Side-chain substitutions in a nanobody against ArcR

The target is the Crp-type helix-turn-helix domain of ArcR, a transcriptional regulator from Staphylococcus aureus.

Target sequence: KFAKDRIIKLICHLCQTVGYDQDEFYEIKQFLTIQLMSDMAGISRETAGHIIHELKDEKLVVKDHKNWLVSKHL

Starting nanobody, numbered sequentially rather than by an antibody scheme: QWQLVESGGGLVQAGGSLRLSCTASGFTGNIYFIGWYRQTAGNEREWVALITARGTINYADSVKGRFTISRDNAKNTVYLQMNSLKPEDTAVYYCTAEVVSDSPDGVARYWGQGTPVTVSS

The two are predicted to dock like this:
């Protein structure tokens, strides 16, 4: 509940502050890893990984090489 | 009032070193990270390095092994030690802070004014 909300808030915040607007989605280039997300959101790496898996299944985020593509509907 | 002040830029020969500093003031919320971006004319800002409040560090592939980010909490200062500089490192280097606050403003990103680095061949 709170963990997933924290990850979503983090990703949305990063899209607004350091993301690249690519019309259909935001792109967060290079720096973001599951470990960094867990650190910044204050949750375990394992929990962050599960949440990211859920978001990928929902097609809200995609990892493309080192970049994250984030749906504007997140 | 949030402020980021960069220093340490300048002209250096290829193979040389520079140390950039970024001093932060006025930050009262939770900090996700403090980091460095760089920009050449006509291009987007490129991420270089970051350090989180808890000390997790990451680097862009192009600088890994040559640049080192560190933090001095007593001085509220983040450093970027740049070694083995190449002409391709020539850019304006910007300090940035990513802050999340429970305040009504919610989302806060801060950029310094930039410090120019020129690496001559």
């Amino acid at each position: 509940k709170f963990a997933k909300d924290r990850i979503i808030k983090l990703i949305c915040h990063l899209c607004q502050t350091v993301g690249y607007d690519q019309d259909e989605f935001y792109e967060i280039k290079q720096f973001l890893t599951i470990q960094l997300m867990s650190d910044m959101a204050g949750i375990s790496r394992e929990t962050a990984g599960h949440i990211i898996h859920e978001l990928k299944d929902e097609k809200l985020v995609v990892k493309d090489h080192k970049n994250w593509l984030v749906s504007k509907h997140l | 009032q949030w402020q980021l002040v960069e220093s340490g830029g300048g002209l250096v020969q290829a193979g040389g070193s520079l140390r950039l500093s970024c001093t932060a003031s006025g930050f009262t919320g939770n900090i996700y990270f403090i980091g460095w971006y760089r920009q050449t004319a006509g291009n987007e800002r490129e991420w270089v390095a970051l350090i989180t409040a808890r000390g997790t560090i990451n680097y862009a592939d192009s600088v890994k092994g040559r640049f080192t980010i560190s933090r001095d909490n007593a001085k509220n200062t983040v450093y970027l030690q740049m070694n083995s500089l190449k002409p391709e490192d020539t850019a304006v280097y910007y300090c940035t802070a990513e802050v999340v606050s429970d305040s009504p403003d919610g989302v806060a990103r801060y950029w310094g004014q930039g410090t120019p680095v020129t690496v001559s061949s």

Every structure and outcome here is a computed prediction that has not been tested by experiment.

The first design makes the substitution Thr52→Asp in the binder's CDR2 loop, where threonine rests against target Asp39 and hydrogen-bonds to it. According to the prediction, this makes the binder worse at holding the target. No reliable bound structure emerges, but a likely cause is repulsion between the new carboxylate and target Asp39. The starting sequence remains the working design, on which the next variant is built.

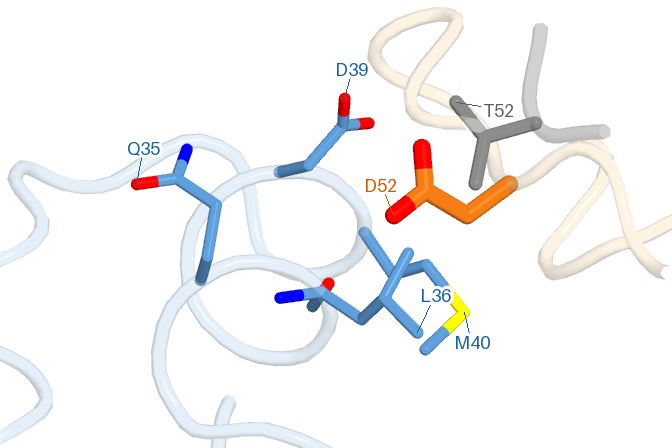
Thr52→Asp overlaid on the earlier pose, with the old side chain gray, the new one orange, and target Gln35, Leu36, Asp39 and Met40 blue. Here and below, any dashes link polar atoms that lie close in one sampled model; the discussion ignores those that don't recur across predictions.

The next design combines Asn58→His in CDR2 with Val99→Ala, Asp105→Ser and Val107→Trp in CDR3. Asn58 hydrogen-bonds to the backbone of target Phe31 and touches target Leu36. Val107 grazes target Thr17, while Val99 and Asp105 have no consistent partner. With these substitutions, predicted binding comes out far stronger, and this becomes the working design.

The binder shifts, and Trp107 lies against target Arg6, Lys9, Leu10, His13 and Met40, hydrogen-bonding to that methionine's backbone. Ser105 makes a backbone hydrogen bond to target Arg6, His58 meets target Phe31, and Ala99 stays out of contact. The broad indole ring looks like the main contributor, though this design alone cannot establish that.

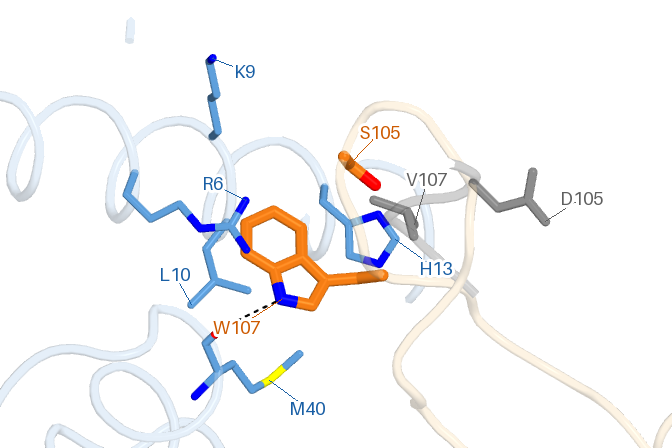
Val107→Trp and Asp105→Ser in the new pose, beside target Arg6, Lys9, Leu10, His13 and Met40.

Trp107→Val then removes just that ring from its place between target Arg6, His13 and Met40. The bottom line is much poorer predicted binding. Valine reaches only target His13, which suggests it is too small to span these helical residues, and it has no side-chain NH to offer the target backbone. This isolates tryptophan's value, and Trp107 stays.

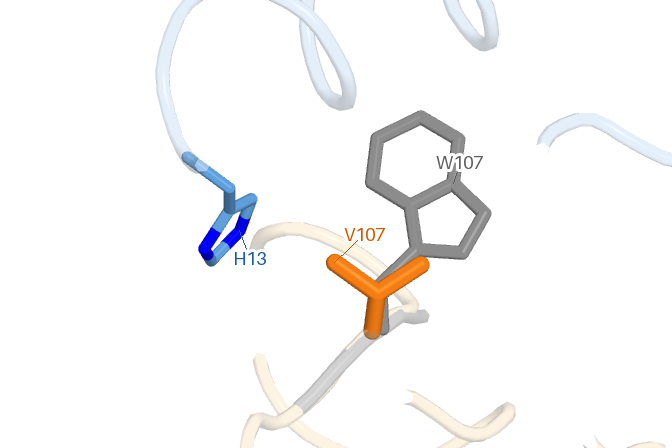
Trp107→Val in the new pose, beside target His13.

Phe33→Leu in CDR1 comes paired with Glu98→Gln in CDR3. Phe33 touches target Leu36, while Glu98 hydrogen-bonds to target His13 and leans on target Met40. According to the prediction, this variant binds far worse than the working design, and it is set aside. It has no dependable pose to inspect. Losing the aromatic ring, the negative charge or both could be responsible.

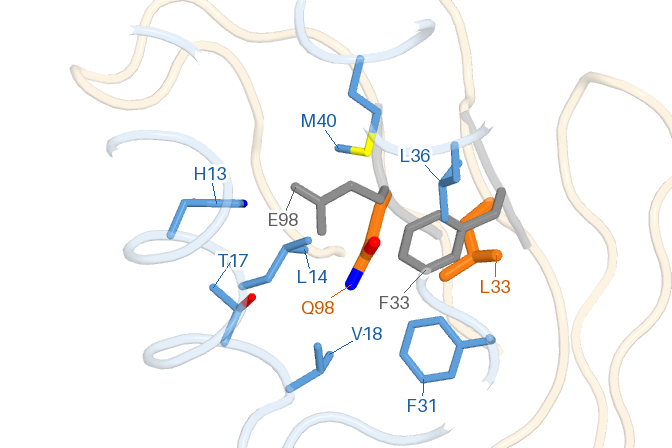
Phe33→Leu and Glu98→Gln overlaid on the earlier pose, with target residues including His13, Leu36 and Met40.

His58→Asn restores the starting residue where histidine sits against target Phe31. The computed verdict is beneficial, and this becomes the working design. Asn58 only brushes target Gln30, Phe31, Thr33 and Lys66. Elsewhere, binder Tyr59 and Asp61 gain backbone hydrogen bonds to target Lys66 and Gln30 respectively, and binder Trp111 meets target Val18, although binder Trp47 and Arg54 give up some contacts. A smaller residue may let the binder settle more comfortably against the target's loops.

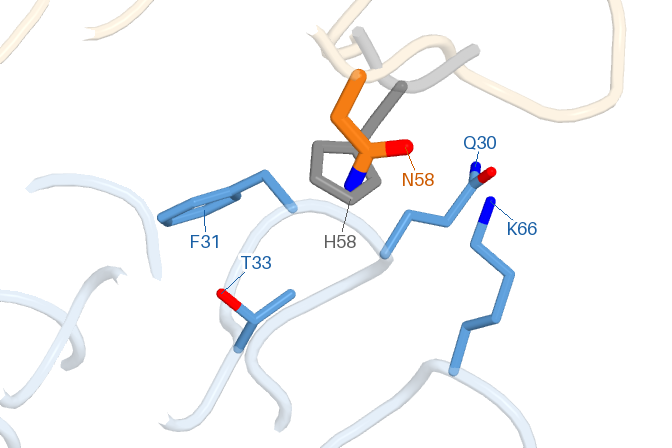
His58→Asn beside target Gln30, Phe31, Thr33 and Lys66.

Asn58→Thr replaces that lightly engaged asparagine, and Arg109→Gly removes a CDR3 side chain lying on target Thr17 and Val18. According to the prediction, the pair makes the binder better at holding the target, so both enter the working design.

Thr58 rests on target Phe31, and Gly109 skims target His13. Binder Phe33 now reaches target Leu14 and Val18, and binder Tyr37 hydrogen-bonds to that valine's backbone, while the backbone bonds gained in the previous design disappear. Removing the long arginine may open this hydrophobic surface to Phe33, but the effects of the two substitutions cannot be separated.

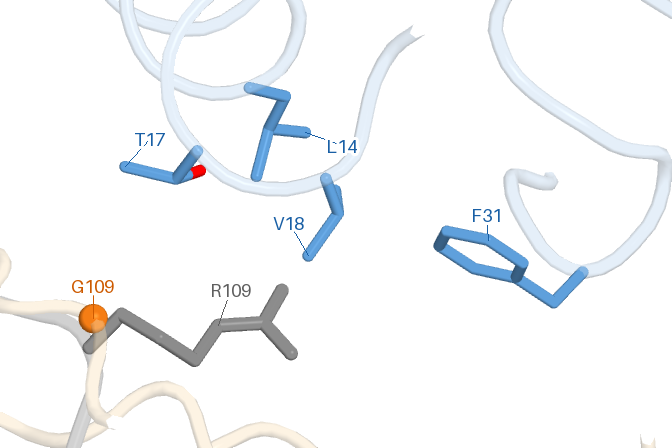
Arg109→Gly with target Leu14, Thr17, Val18 and Phe31.

Another design combines Phe33→Leu, Leu50→Asp, Arg54→Ser and Tyr59→Thr. Phe33 covers target Leu14, Val18, Leu36 and Met40. In CDR2, Leu50 touches target Phe31, Arg54 forms a salt bridge with target Asp39, and Tyr59 makes a backbone hydrogen bond to target Gln30. Modelled binding comes out far weaker than for the working design. The binder cannot be placed reliably, but thinning the hydrophobic contact, putting a charge beside a phenyl ring and removing a salt bridge are all plausible costs.

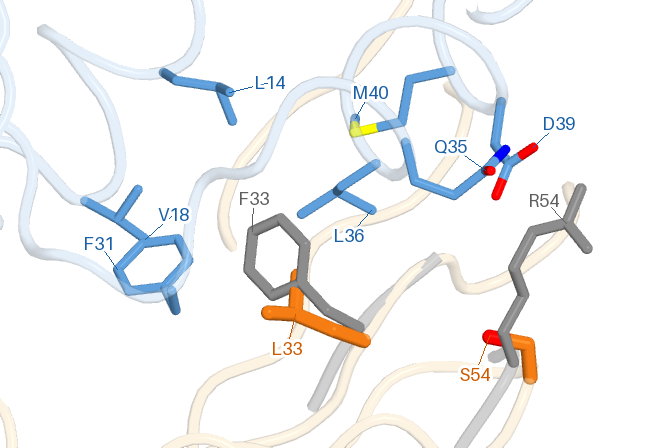
Phe33→Leu and Arg54→Ser overlaid on the earlier pose, with target residues including Leu14, Val18, Leu36 and Asp39.

Tyr32→Trp enlarges a CDR1 residue that touches target Met40, while Trp107→Val shrinks the one stretching from target Arg6 to Met40. The bottom line on this pair is much poorer predicted binding. The binder adopts a different pose, with Trp32 against target Arg6 and Gly42, and Val107 against target Lys9. A tryptophan in CDR1 apparently cannot stand in for the one in CDR3.

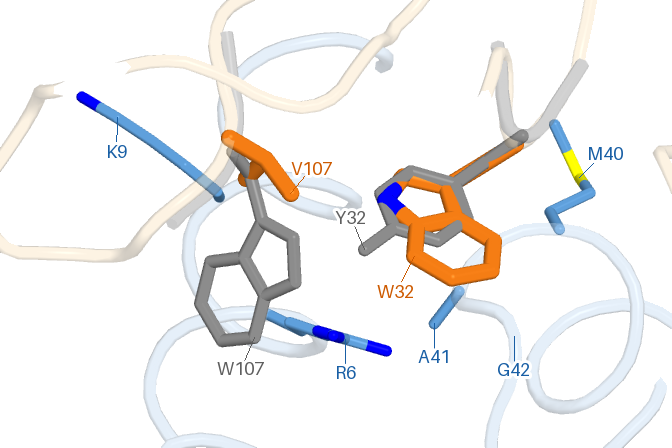
Trp107→Val and Tyr32→Trp in the new pose, with target Arg6, Lys9, Met40, Ala41 and Gly42.

Next come Tyr32→Phe, Tyr59→Arg, Glu98→Phe and Trp107→Tyr. Tyr32, Glu98 and Trp107 all touch target Met40, Glu98 also bonds to target His13, and Tyr59 has its backbone link to target Gln30. According to the prediction, this variant binds far worse than the working design.

Phe32 only grazes target Asp39 and Met40, Arg59 finds no lasting partner, and Tyr107 scarcely reaches target Arg6. Phe98 touches target His13 but cannot supply the hydrogen bond. Aromatic character alone seems insufficient here, although no single substitution can take the blame.

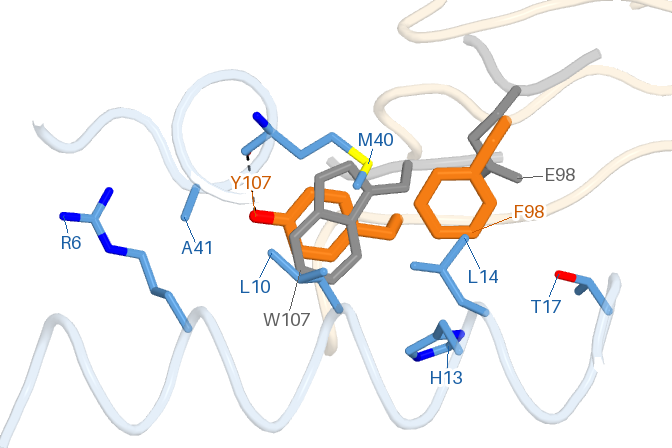
Trp107→Tyr and Glu98→Phe among target residues including Arg6, Leu10, His13 and Met40.

Leu50→Phe, Thr58→Asp, Tyr59→His and Ala108→His are tried together. Leu50 and Thr58 both contact target Phe31, Tyr59 bonds to target Gln30, and Ala108 in CDR3 brushes target His13. The computed verdict is strongly detrimental.

Phe50 touches target Phe31 and Leu36, but Asp58 and His59 lose steady contact, and His108 remains peripheral. Binder Phe33 comes away from target Leu14 and Val18. New hydrogen bonds to target Asp39 and a salt bridge from binder Glu44 to target Lys29 seem unable to repay the lost packing.

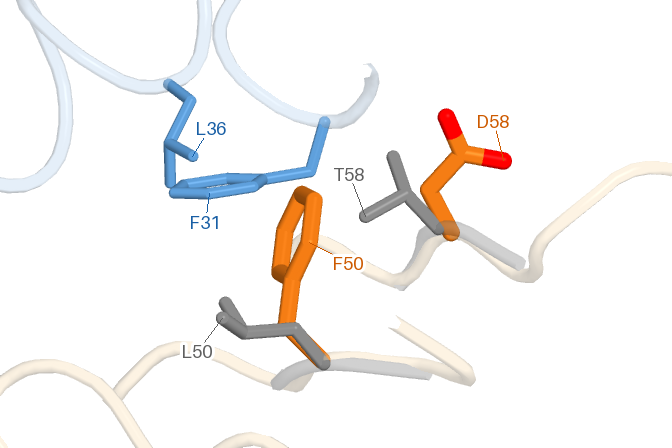
Leu50→Phe and Thr58→Asp in the new pose, beside target Phe31 and Leu36.

Phe33→Ile changes only the ring that covers target Leu14, Val18, Leu36 and Met40. According to the prediction, it makes the binder far worse at holding the target. Isoleucine keeps target Leu36 and picks up target Phe31, but misses the rest of the patch. Since both side chains are hydrophobic, phenylalanine's reach and flat shape are probably what matter.

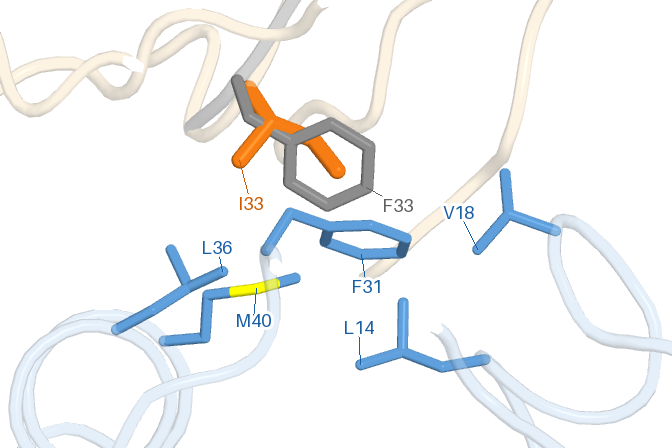
Phe33→Ile with target Leu14, Val18, Phe31, Leu36 and Met40.

The following design carries Tyr32→Arg, Leu50→Phe, Arg54→Thr and Ser105→Asn. The outgoing residues contact target Met40, Phe31, Asp39 and Arg6, respectively. With these substitutions, predicted binding comes out far weaker than for the working design.

Arg32 hydrogen-bonds to the target backbone at Asp39 and Met40, and Phe50 stays on target Phe31. Thr54 offers target Asp39 a hydrogen bond in place of the salt bridge, while Asn105 merely skims target Lys9 and His13. Binder Phe33 and Tyr37 both let go of target Val18. These losses may together outweigh the new polar contacts.

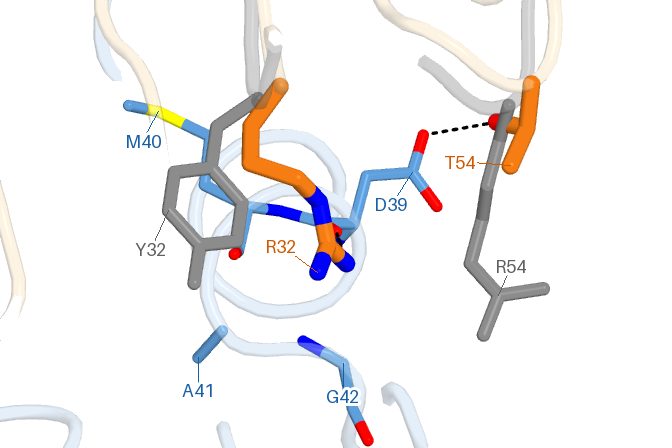
Tyr32→Arg and Arg54→Thr in the new pose, with target Asp39, Met40, Ala41 and Gly42.

Phe33→Met and Glu98→Tyr replace the ring on the target's hydrophobic patch and the carboxylate bonded to target His13. The bottom line is much poorer modelled binding. The pose shifts, and Met33 retains only target Met40. Tyr98 bonds to the backbone of target Arg6 and touches target Lys9, Leu10, His13 and Ala41, but binder framework residues Tyr37 and Trp47 lose their hydrogen bonds. The bulky tyrosine may make its contacts at the expense of the wider fit, or methionine may simply cover too little.

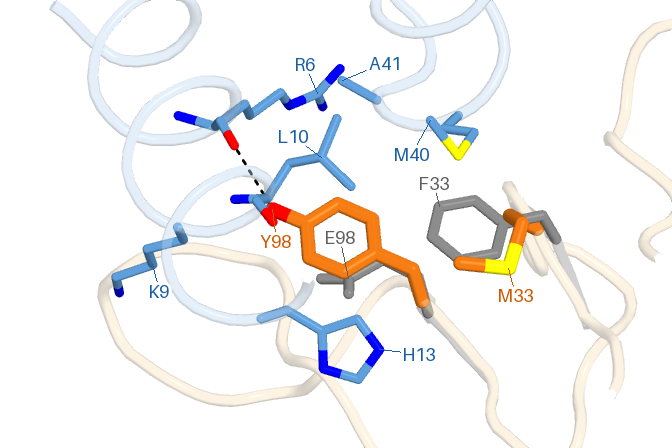
Glu98→Tyr and Phe33→Met in the new pose, with target residues including Arg6, Leu10, His13 and Met40.

Arg54→Val and Trp107→Ile replace the salt-bridge partner of target Asp39 and the indole bonded to the backbone of target Met40. According to the prediction, this variant binds far worse than the working design. Val54 hardly reaches target Asp39, and Ile107 makes only glancing contact with target His13. Both branched side chains are probably too short, and neither can reproduce its predecessor's polar interaction.

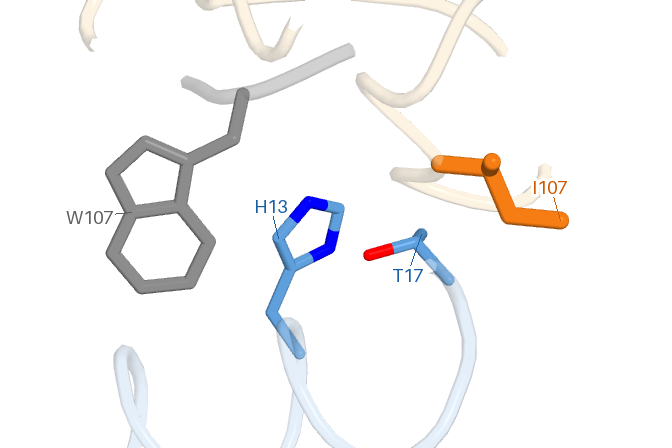
Trp107→Ile in the new pose, beside target His13 and Thr17.

Tyr32→Trp, Glu98→Tyr, Ser105→Asp and Trp107→Val together alter the binder residues gathered around target Arg6, His13 and Met40. The computed verdict is strongly detrimental. The binder sits differently, with Trp32 on target Arg6 and Ala41, and Tyr98 bonded to the target backbone at Arg6 and Leu10. Asp105 grazes target Asp5 and Lys9, and Val107 touches only that lysine. Losing Trp107 could account for much of this, given its earlier cost alone.

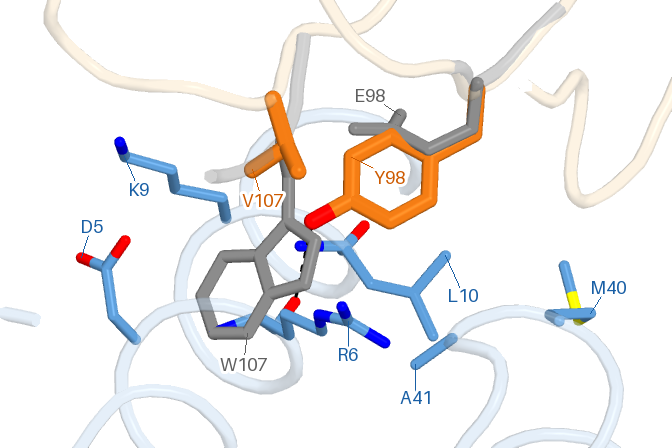
Glu98→Tyr and Trp107→Val in the new pose, with target residues including Arg6, Lys9, Leu10 and Met40.

Leu50→Met is paired with Glu98→Ser. Leucine contacts target Phe31, and glutamate contacts target His13 and Met40. According to the prediction, the pair makes the binder far worse at holding the target. Met50 still touches target Phe31, and Ser98 still hydrogen-bonds to target His13, though it misses target Met40. Glutamate's length or charge may matter, but the contacts do not explain so large a drop.

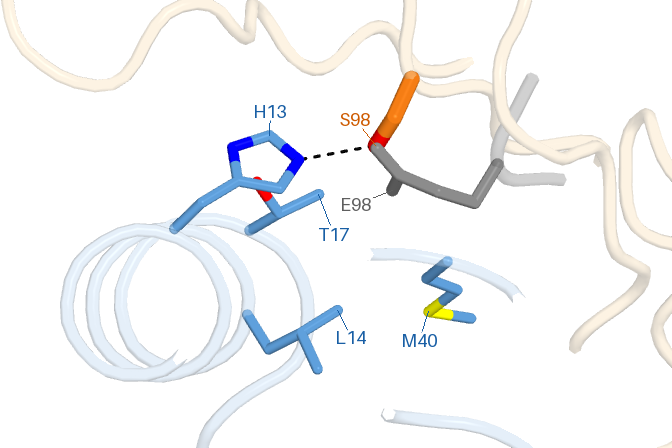
Glu98→Ser with target His13, Leu14, Thr17 and Met40.

The best design overall is the one produced by Asn58→Thr and Arg109→Gly, which also carries Val99→Ala, Asp105→Ser and Val107→Trp. It is predicted to bind far better than the starting nanobody, and its interface is modelled with confidence.

Final sequence: QWQLVESGGGLVQAGGSLRLSCTASGFTGNIYFIGWYRQTAGNEREWVALITARGTITYADSVKGRFTISRDNAKNTVYLQMNSLKPEDTAVYYCTAEAVSDSPSGWAGYWGQGTPVTVSS

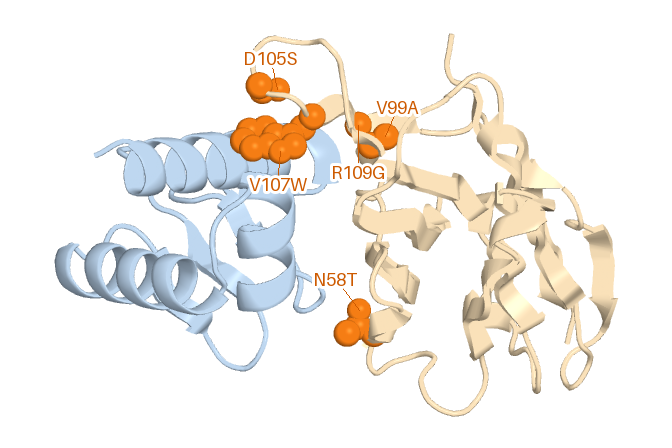
The final complex, with the target pale blue, the binder pale orange, and side chains that differ from the start as orange spheres.

Against this target, the predictions most clearly favor two aromatic anchors on the binder. Tryptophan at 107 spans target Arg6, Lys9, Leu10, His13 and Met40 and bonds to the target backbone. Phenylalanine at 33 covers target Leu14, Val18, Leu36 and Met40. Valine at the former or isoleucine at the latter is enough to weaken predicted binding sharply.

Around these anchors, the favored binder has Glu98 bonded to target His13, Arg54 paired with target Asp39, Tyr32 on target Met40, Leu50 on target Phe31, and small residues at 105 and 109. These preferences are less certain because they come from combined substitutions. Binder position 58 does best with a compact, neutral polar side chain such as threonine or asparagine. Binder framework residues Tyr37, Arg45, Trp47 and Trp111, which are never varied, hold the target around Val18, Tyr20 and Phe31.

The predictions argue against shrinking either anchor or placing an acid at binder position 52, next to target Asp39. More tentatively, they disfavor acids beside target Phe31 and bulky rings at binder position 98. They also suggest that extra hydrogen bonds are a poor trade when the aromatic anchors lose their packing.